The starting design was an antibody Fv modelled against an HPr family phosphocarrier protein from Pumilibacter.

Target: MVFKETAVGRVFTHTDAQQIVGRCMRYDSEITFEMGTKKINGKSLMGVISMALKSDDVVTVIAKGDDQEDALAAAVKMLSAKHPE

Starting design: VH: EVQLLESGGGVVQPGGSLRLSCAASGFDFSRSAMNWVRQAPGRGLEWVSAIDGIEGTTYYADSVKGRFTISRDNSKNTLYLQMNSLRAEDTAVYYCAKDEYLSTPRGRIEKIVYWGQGTLVTVSS VL: DIVMTQSPLSLPVTPGEPASISCRSSQSLLMTIGYDALDWYLQKPGQSPQLLIYLVSYRASGVPDRFSGSGSGTDFTLKISRVEAEDVGVYYCMQDFTEPPTFGQGTRLEIK

Computed backbone of the complex, before any changes:
């Protein structure tokens, strides 16, 4: 598996969480977001909402599977973006 | 064998522009994260900019934001740094550097591993 | 930005003797996965930097086992058990816990 630490780029709305989960669902890999003691499935909308992500929160992204490098890159991009798509 | 060769350095006046190139070979350039790191004469290392391989996300040090642009041409296996509005403090050797996935007991993480020989940029009046 | 502070800045060593370099970060580098995001680089005279140690204690490929790293949180140490002439150069600690990655000022290791 592969992992990377990233800072969250902005306050995440419900819509932002939907966009991240939708993007993560495009990959076969398991995707985990870790923050503090929380370990959240990146493909779980309720999980991502529960993180209450805001600017400068530090999240470890972990990806495991055949497309793990692609999945990691996508998740890190979505989390670190300063602006919505 | 990973090879990185910087070019395009030179002497330029303050306020001028310069474009650095880094010719890359021996690896899948289109998927690799690439960096520019600089070193002023007799000084330490300063990270300048990075571009993600797969997603193409760009990152910049605050000292260069708005003045420098990192880009890449995957068809030419070449990394670029467009430097505008140059200042005396931008005088440095500029290194092109490639990330590599390194193993740990819990998985692999990207670290800067391969460095070019550097190209000297001198900003003087 | 995370400030990385190295000590000493100059380190003269007799060949065959141990050397120790300290690095302190302005905030914790500990990731939730349990690693500290602290790496060590060596720049030998006239050369580009090379990675020595990543994540505090893992030696990069080809790095001799006389090099070791330790520490956690904000305080880190690089040790050379027996300095050789080829170890001369400037040693940098570096964090990539958060963007931007930042380096220490460097420690110049010299043979006296």
């Amino acid at each position: 598996m592969v992992f990377k630490e990233t800072a969250v780029g902005r306050v995440f709305t419900h819509t932002d969480a939907q966009q991240i989960v939708g993007r993560c669902m495009r990959y076969d890999s398991e995707i985990t977001f870790e923050m503090g003691t929380k370990k959240i499935n990146g493909k779980s909308l309720m999980g991502v909402i529960s993180m209450a992500l805001k600017s400068d929160d530090v999240v470890t992204v972990i990806a495991k599977g055949d497309d793990q490098e692609d999945a990691l890159a996508a998740a890190v991009k979505m989390l670190s973006a300063k602006h919505p798509e | 064998e990973v090879q990185l060769l910087e070019s395009g350095g030179g002497v330029v006046q303050p306020g001028g522009s310069l474009r650095l190139s880094c010719a890359a070979s021996g690896f899948d350039f289109s998927r690799s994260a690439m960096n520019w790191v600089r070193q002023a004469p007799g000084r330490g290392l300063e990270w300048v900019s990075a571009i993600d391989g797969i997603e193409g996300t760009t990152y910049y040090a605050d000292s260069v934001k708005g003045r420098f642009t990192i880009s890449r041409d995957n068809s030419k296996n070449t990394l670029y740094l467009q430097m505008n509005s140059l200042r005396a403090e931008d005088t440095a050797v500029y290194y092109c550097a490639k990330d590599e996935y390194l193993s740990t007991p819990r998985g692999r993480i990207e670290k800067i591993v391969y460095w070019g020989q550097g190209t000297l940029v001198t900003v003087s009046s | 930005d995370i400030v990385m502070t190295q000590s000493p800045l100059s380190l003269p060593v007799t060949p065959g003797e141990p050397a120790s370099i300290s690095c302190r970060s302005s905030q914790s580098l500990l990731m939730t996965i349990g690693y500290d995001a602290l790496d060590w680089y060596l720049q030998k005279p006239g050369q580009s930097p090379q990675l020595l140690i990543y994540l505090v204690s893992y030696r990069a490929s080809g790095v001799p086992d006389r090099f070791s790293g330790s520490g956690s949180g904000t305080d880190f140490t690089l040790k050379i058990s027996r300095v050789e002439a080829e170890d001369v150069g400037v040693y940098y600690c570096m964090q990539d816990f958060t963007e931007p990655p930042t380096f220490g000022q460097g420690t110049r290791l010299e043979i006296k």

Residues are numbered sequentially along each chain, and those without a VH or VL label belong to the target. All structures, and every gain, loss or lack of change reported here, were computed rather than measured.

The Fv spanned the target's strands and a neighbouring helical surface. On the helical side, VH Arg31 formed salt bridges with Glu69 and Asp70, VH Glu55 paired with Arg23 and Lys77, and VH Ile54 lay against Glu69, Asp70 and Ala73. CDR-H3 met the target's N-terminus, where VH Tyr101 rested on Val2 and Glu69 and VH Arg108 made main-chain hydrogen bonds with Met1 and Phe3. VH Ile109 and VL Met31, Ile33 and Tyr35 gathered around Phe3, while VL Thr32 and Phe97 reached further across the strands. This design was the initial reference, and each mutant was built on and compared with the reference then current.

The first mutant combined VH R108K with VL I33Y/Y35D. Besides its main-chain bonds, VH Arg108 had touched Val2 and paired with Glu69; both VL residues had contacted Phe3, and VL Ile33 also Ile62. Predicted binding was much weaker, and no reliable pose emerged. Extra bulk and a carboxylate beside Phe3 may have disturbed a hydrophobic cluster, but the three mutations could not be separated.

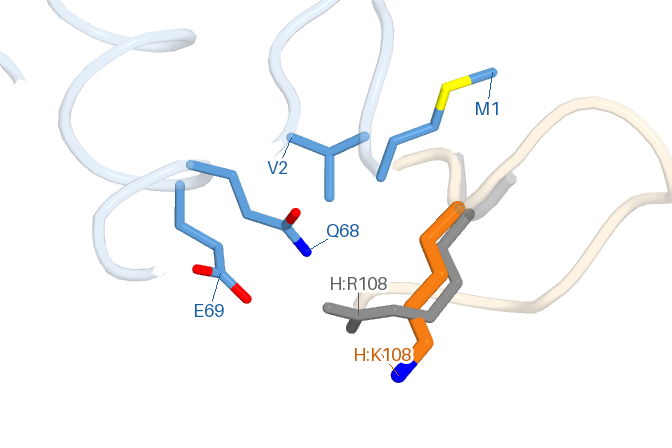
VH R108K beside target Met1, Val2, Gln68 and Glu69, with the old side chain gray, the new one orange and target residues blue. Each close-up shows one of several predicted models, with close polar atoms joined by dashes; the text counts only contacts that most of the models share.

VH R31N/D52L/Y101H altered the arginine paired with Glu69 and Asp70, an aspartate grazing Ala73, and the tyrosine on Val2 and Glu69. The set was expected to hurt greatly, and the Fv could not be placed with confidence. Losing a positive charge and shrinking an aromatic ring were both plausible causes.

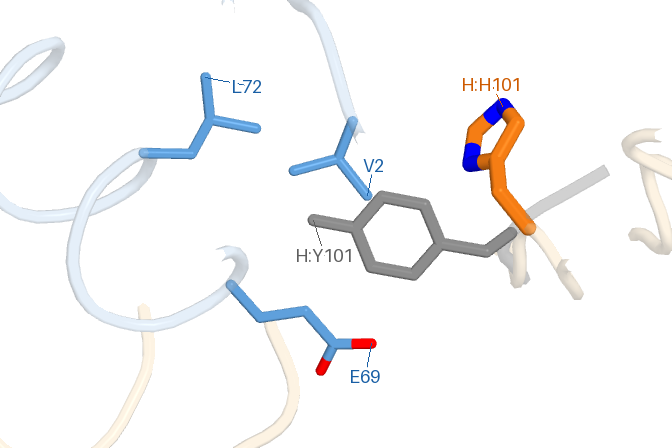
VH Y101H, laid onto the earlier pose, with target Val2, Glu69 and Leu72.

In VH T57S/Y101L/T104Y, the same tyrosine was replaced along with two threonines that only brushed Lys77 and Phe3, respectively. This was predicted to destabilize the complex severely, leaving its geometry uncertain. VH Tyr101 had been the most engaged of the three, making its loss a likely contributor.

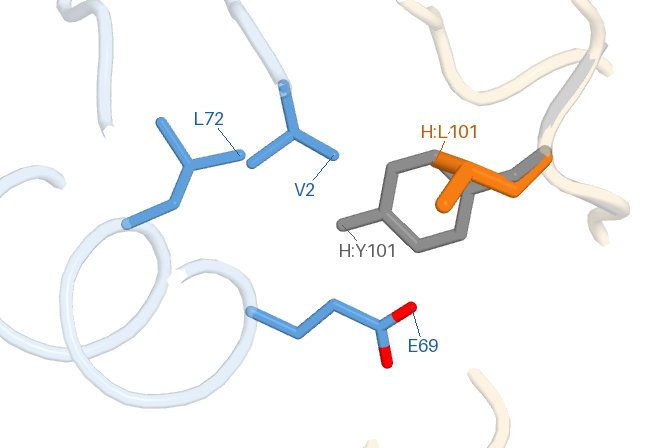
VH Y101L, superimposed on the earlier pose, with target Val2, Glu69 and Leu72.

VL F97K replaced a CDR-L3 ring that had lain against Glu5 and Val58. It was predicted to boost binding, and the mutant became the reference. The lysine formed a salt bridge with Glu5, suggesting that a positive charge suited this acidic spot better than a phenyl ring. VL Thr32 also traded its hydrogen bond with Glu34 for a backbone bond with Glu5, and VH Arg106 now paired with Glu34, close to the like charge of Lys39.

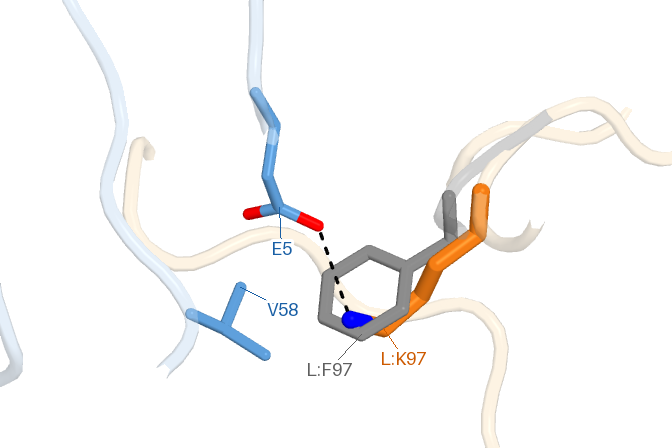
VL F97K with target Glu5 and Val58.

VH Y101L was then made alone, removing the ring from Val2 and Glu69. Predicted binding fell sharply, with no dependable pose. This mutation was therefore sufficient for a large loss, perhaps because leucine lacked the reach and flat face needed to cover both residues.

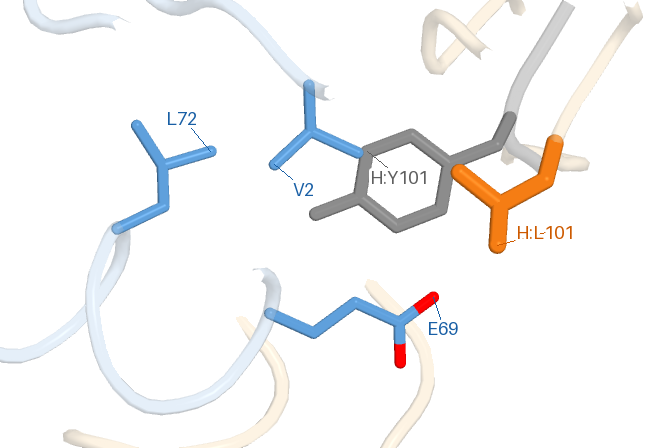
VH Y101L with target Val2, Glu69 and Leu72.

VH R108G removed the side chain of a residue that contacted Val2 and bonded through its backbone to Met1 and Phe3. The mutation was predicted to be strongly deleterious, and the binding mode was unresolved. Glycine can make the same main-chain bonds, so the arginine may have mattered for packing or for holding the loop in shape.

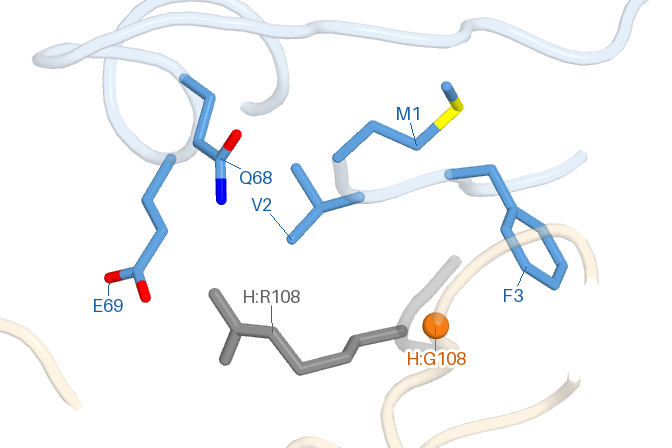
VH R108G, laid onto the earlier pose, with target Met1, Val2, Phe3, Gln68 and Glu69.

Next, VH D52Y/Y101M was joined with VL Y35N, changing the aspartate near Ala73, the tyrosine on Val2 and Glu69, and the tyrosine on Phe3. Together they were expected to hurt badly, and no trustworthy complex was obtained. Two aromatic contacts had been given up at once, although crowding at VH position 52 could also have contributed.

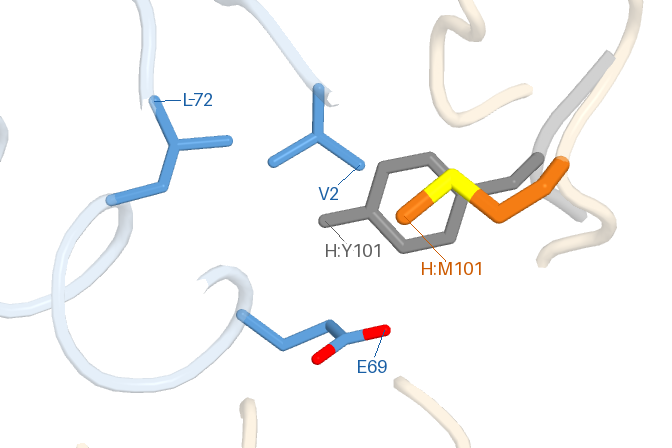
VH Y101M with target Val2, Glu69 and Leu72.

VH R108V put a short, branched residue in place of the arginine lying along Met1, Val2 and Phe3. Predicted binding was far weaker, again without a credible pose. Valine generally favors extended backbones, yet it served no better than glycine, which suggested that the arginine's length or charge mattered.

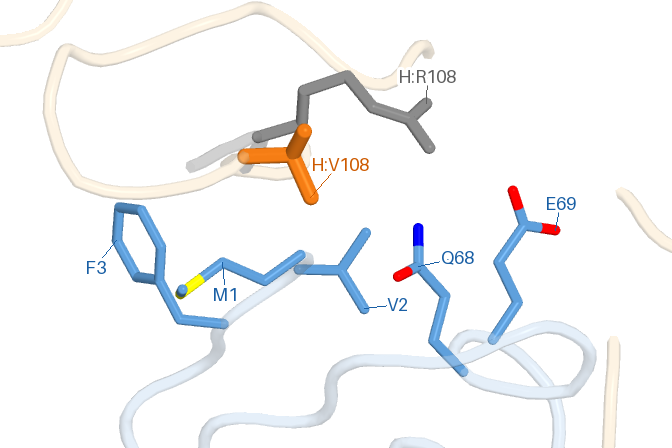
VH R108V, superimposed on the earlier pose, with target Met1, Val2, Phe3, Gln68 and Glu69.

VH Y101R/T104S/R106H changed three CDR-H3 residues: the tyrosine on Val2 and Glu69, the threonine skimming Phe3, and the arginine near Glu34 and Lys39. The combination was predicted to diminish binding greatly and gave no reliable placement. Any attraction between the new arginine and Glu69 was evidently insufficient, though no single mutation could be blamed.

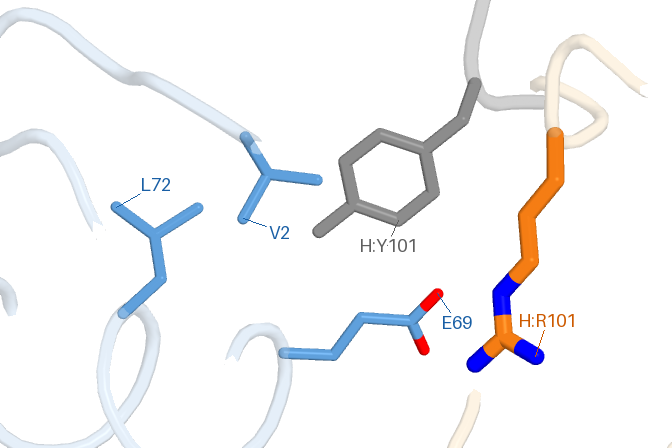
VH Y101R, laid onto the earlier pose, with target Val2, Glu69 and Leu72.

VH R106K exchanged only the arginine that paired with Glu34 while approaching Lys39. This was predicted to stabilize the complex and was carried into the reference. The lysine was near neither residue and only lightly touched Met1 and Phe3. Relief of repulsion from Lys39 may have outweighed the lost salt bridge.

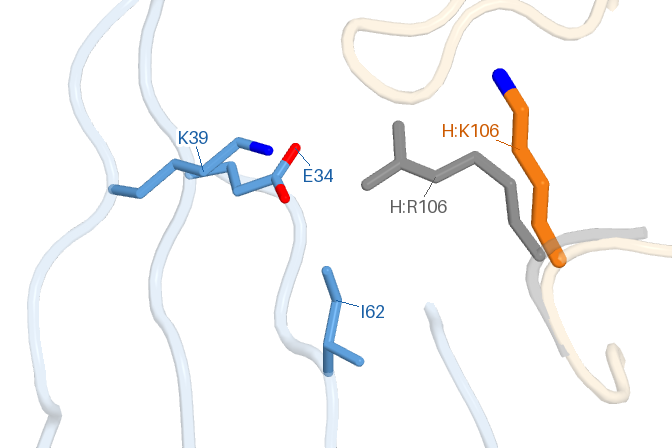
VH R106K with target Glu34, Lys39 and Ile62.

The same exchange in CDR-H1, VH R31K, affected the arginine paired with Glu69 and Asp70. Here predicted binding was weaker. Lysine made only glancing contact with Asp70, so the longer arginine, with its broad guanidinium group, appeared better able to engage this acidic patch.

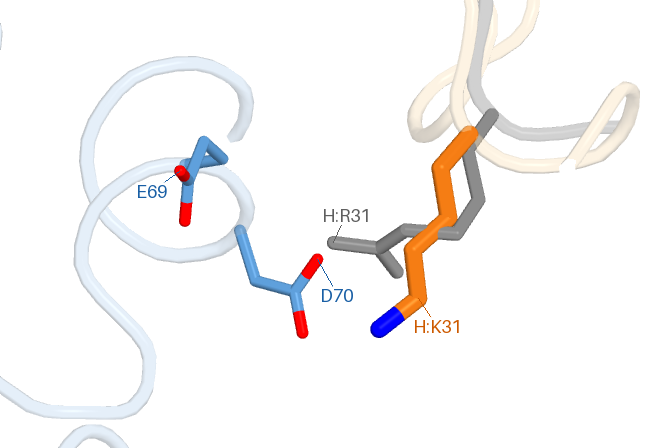
VH R31K with target Glu69 and Asp70.

VL M31L replaced a methionine resting on Phe3 and Glu5. It was predicted to be neutral and was not retained. Leucine kept only the Glu5 contact, implying that the methionine's contact with Phe3 contributed little.

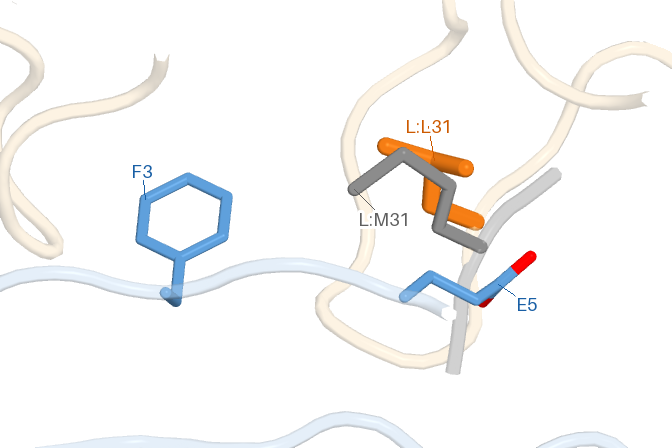
VL M31L with target Phe3 and Glu5.

Another mutant combined VH D52E with VL M31L/T32Q. The aspartate had scarcely reached Ala73, the methionine had touched Phe3 and Glu5, and the threonine had hydrogen-bonded to Glu5 and Thr60. Predicted binding was stronger, and all three mutations entered the reference. VH Glu52 formed a salt bridge with Lys4. VL Gln32 kept the threonine's bonds, added others to the backbone of Gly36 and Val58, and packed against Val58, while VL Leu31 rested on Glu5. Elsewhere, VH Glu55 gained a backbone hydrogen bond with Lys77, but VL Lys97 lost its salt bridge and VL Ile33 a contact with Thr60. Since VL M31L alone had made no predicted difference, the longer polar side chains probably supplied the gain, in unknown shares.

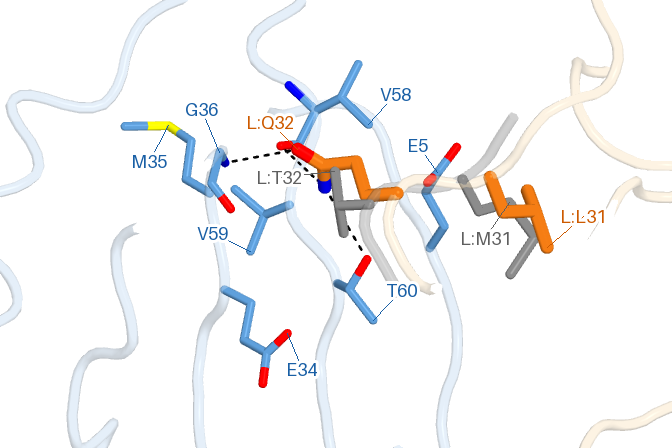
VL T32Q and M31L with target Glu5, Glu34, Met35, Gly36, Val58, Val59 and Thr60.

VH I54R introduced a charge where isoleucine had covered Glu69, Asp70 and Ala73. Predicted binding was essentially unchanged, so the reference stood. Arginine lay against Asp70 and formed a salt bridge with it but left the other two residues, apparently an even trade.

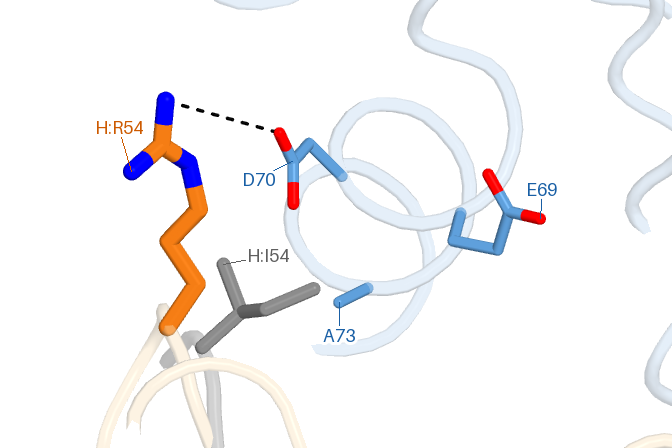
VH I54R with target Glu69, Asp70 and Ala73.

VH D99S altered a CDR-H3 residue with no persistent target contact. It was expected neither to help nor to hurt, and was not adopted. Serine likewise stayed clear of the target, and a new contact between VH Tyr101 and Leu72 brought no evident advantage.

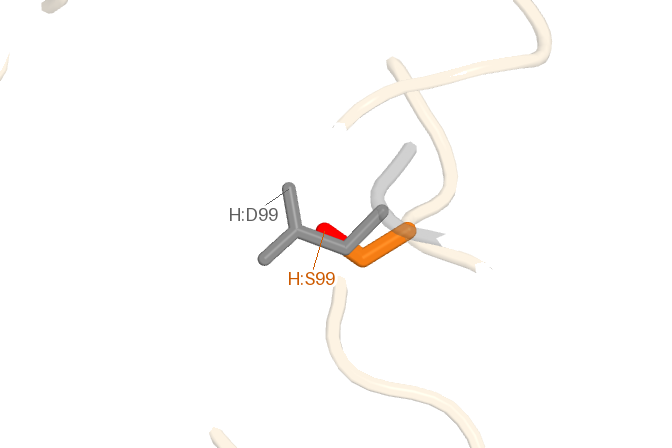
VH D99S, with no target residue close enough to be drawn.

VH G107A added a methyl group to a glycine that lightly touched Met1 and Phe3. This was predicted to be highly deleterious. Alanine packed against both residues, so the contacts alone did not explain the loss. The loop may have needed a conformation easier for glycine, or the methyl may have crowded the backbone pairing of VH Arg108.

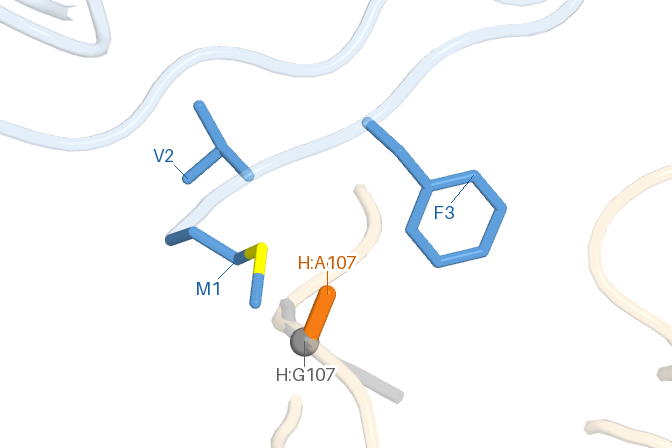
VH G107A with target Met1, Val2 and Phe3.

VH E55W replaced the glutamate that paired with Arg23 and Lys77 and lay along Ala73, Ala74 and Lys77. The mutation was predicted to diminish binding. Tryptophan preserved that packing but lost the salt bridges and the backbone bond with Lys77, and VH Ile54 slipped off Ala73. Bulk apparently could not substitute for negative charge here.

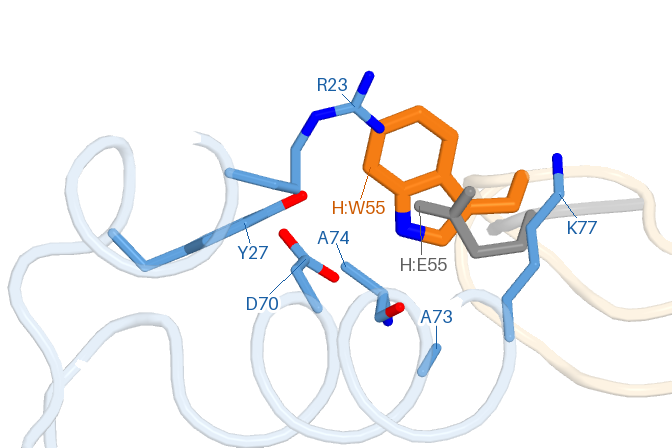
VH E55W with target Arg23, Tyr27, Asp70, Ala73, Ala74 and Lys77.

VH R31T with VL I33V/Y35N shortened the arginine then paired with Asp70 and two residues on Phe3. Predicted binding was much weaker. VL Val33 still touched Phe3, but VH Thr31 and VL Asn35 made no lasting contact. The VH Glu52 salt bridge, the VH Ile54 contact with Ala73 and the VH Glu55 backbone bond were also lost. New hydrogen bonds from VH Glu55 to Tyr27 and from VL Gln32 to the Glu34 backbone did not compensate, probably because both sides of the interface had loosened.

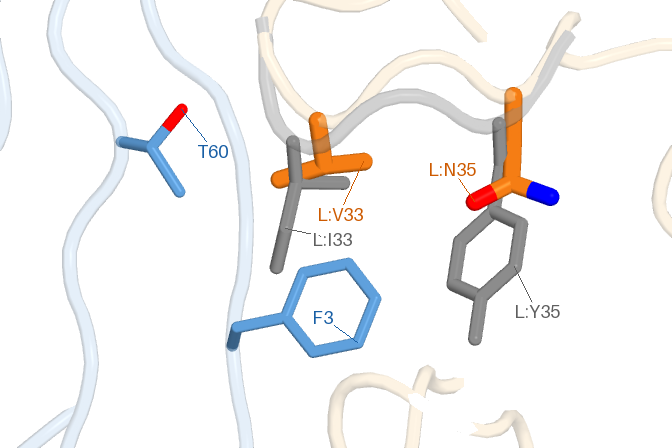
VL I33V and Y35N with target Phe3 and Thr60.

The best design overall carried VH D52E/R106K and VL M31L/T32Q/F97K. It had a confidently modelled interface and far stronger predicted binding than the start.

Final design: VH: EVQLLESGGGVVQPGGSLRLSCAASGFDFSRSAMNWVRQAPGRGLEWVSAIEGIEGTTYYADSVKGRFTISRDNSKNTLYLQMNSLRAEDTAVYYCAKDEYLSTPKGRIEKIVYWGQGTLVTVSS VL: DIVMTQSPLSLPVTPGEPASISCRSSQSLLLQIGYDALDWYLQKPGQSPQLLIYLVSYRASGVPDRFSGSGSGTDFTLKISRVEAEDVGVYYCMQDKTEPPTFGQGTRLEIK

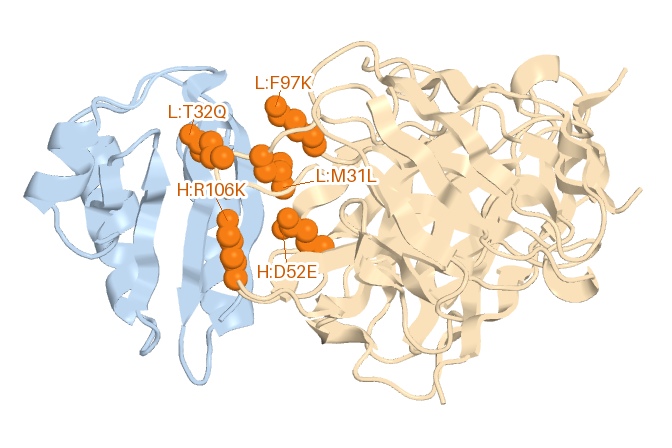
The final complex, with the target pale blue, the binder pale orange and side chains that differ from the start as orange spheres.

Overall, the predictions favored a binder that fitted closely to the target's N-terminus, with tyrosine at VH 101 over Val2 and Glu69, glycine at VH 107, and arginine at VH 108 pairing its backbone with Met1 and Phe3. The best design also surrounded Phe3 with VH Ile109, VL Ile33 and VL Tyr35, although none was tested alone. Around this core, the predictions favored complementary charges with enough reach: arginine at VH 31 for Asp70 and glutamate at VH 55 for Arg23 and Lys77. Glutamate at VH 52 for Lys4 and a hydrogen-bonding glutamine at VL 32 were favored as part of one set. Lysine was preferred at VH 106 and at VL 97, though the latter's salt bridge did not persist, while VH 54, VH 99 and VL 31 tolerated the alternatives tried. The changes to avoid were removing the ring at VH 101, adding a side chain at VH 107, shortening VH Arg31 or Arg108, and trading the charge at VH 55 for bulk.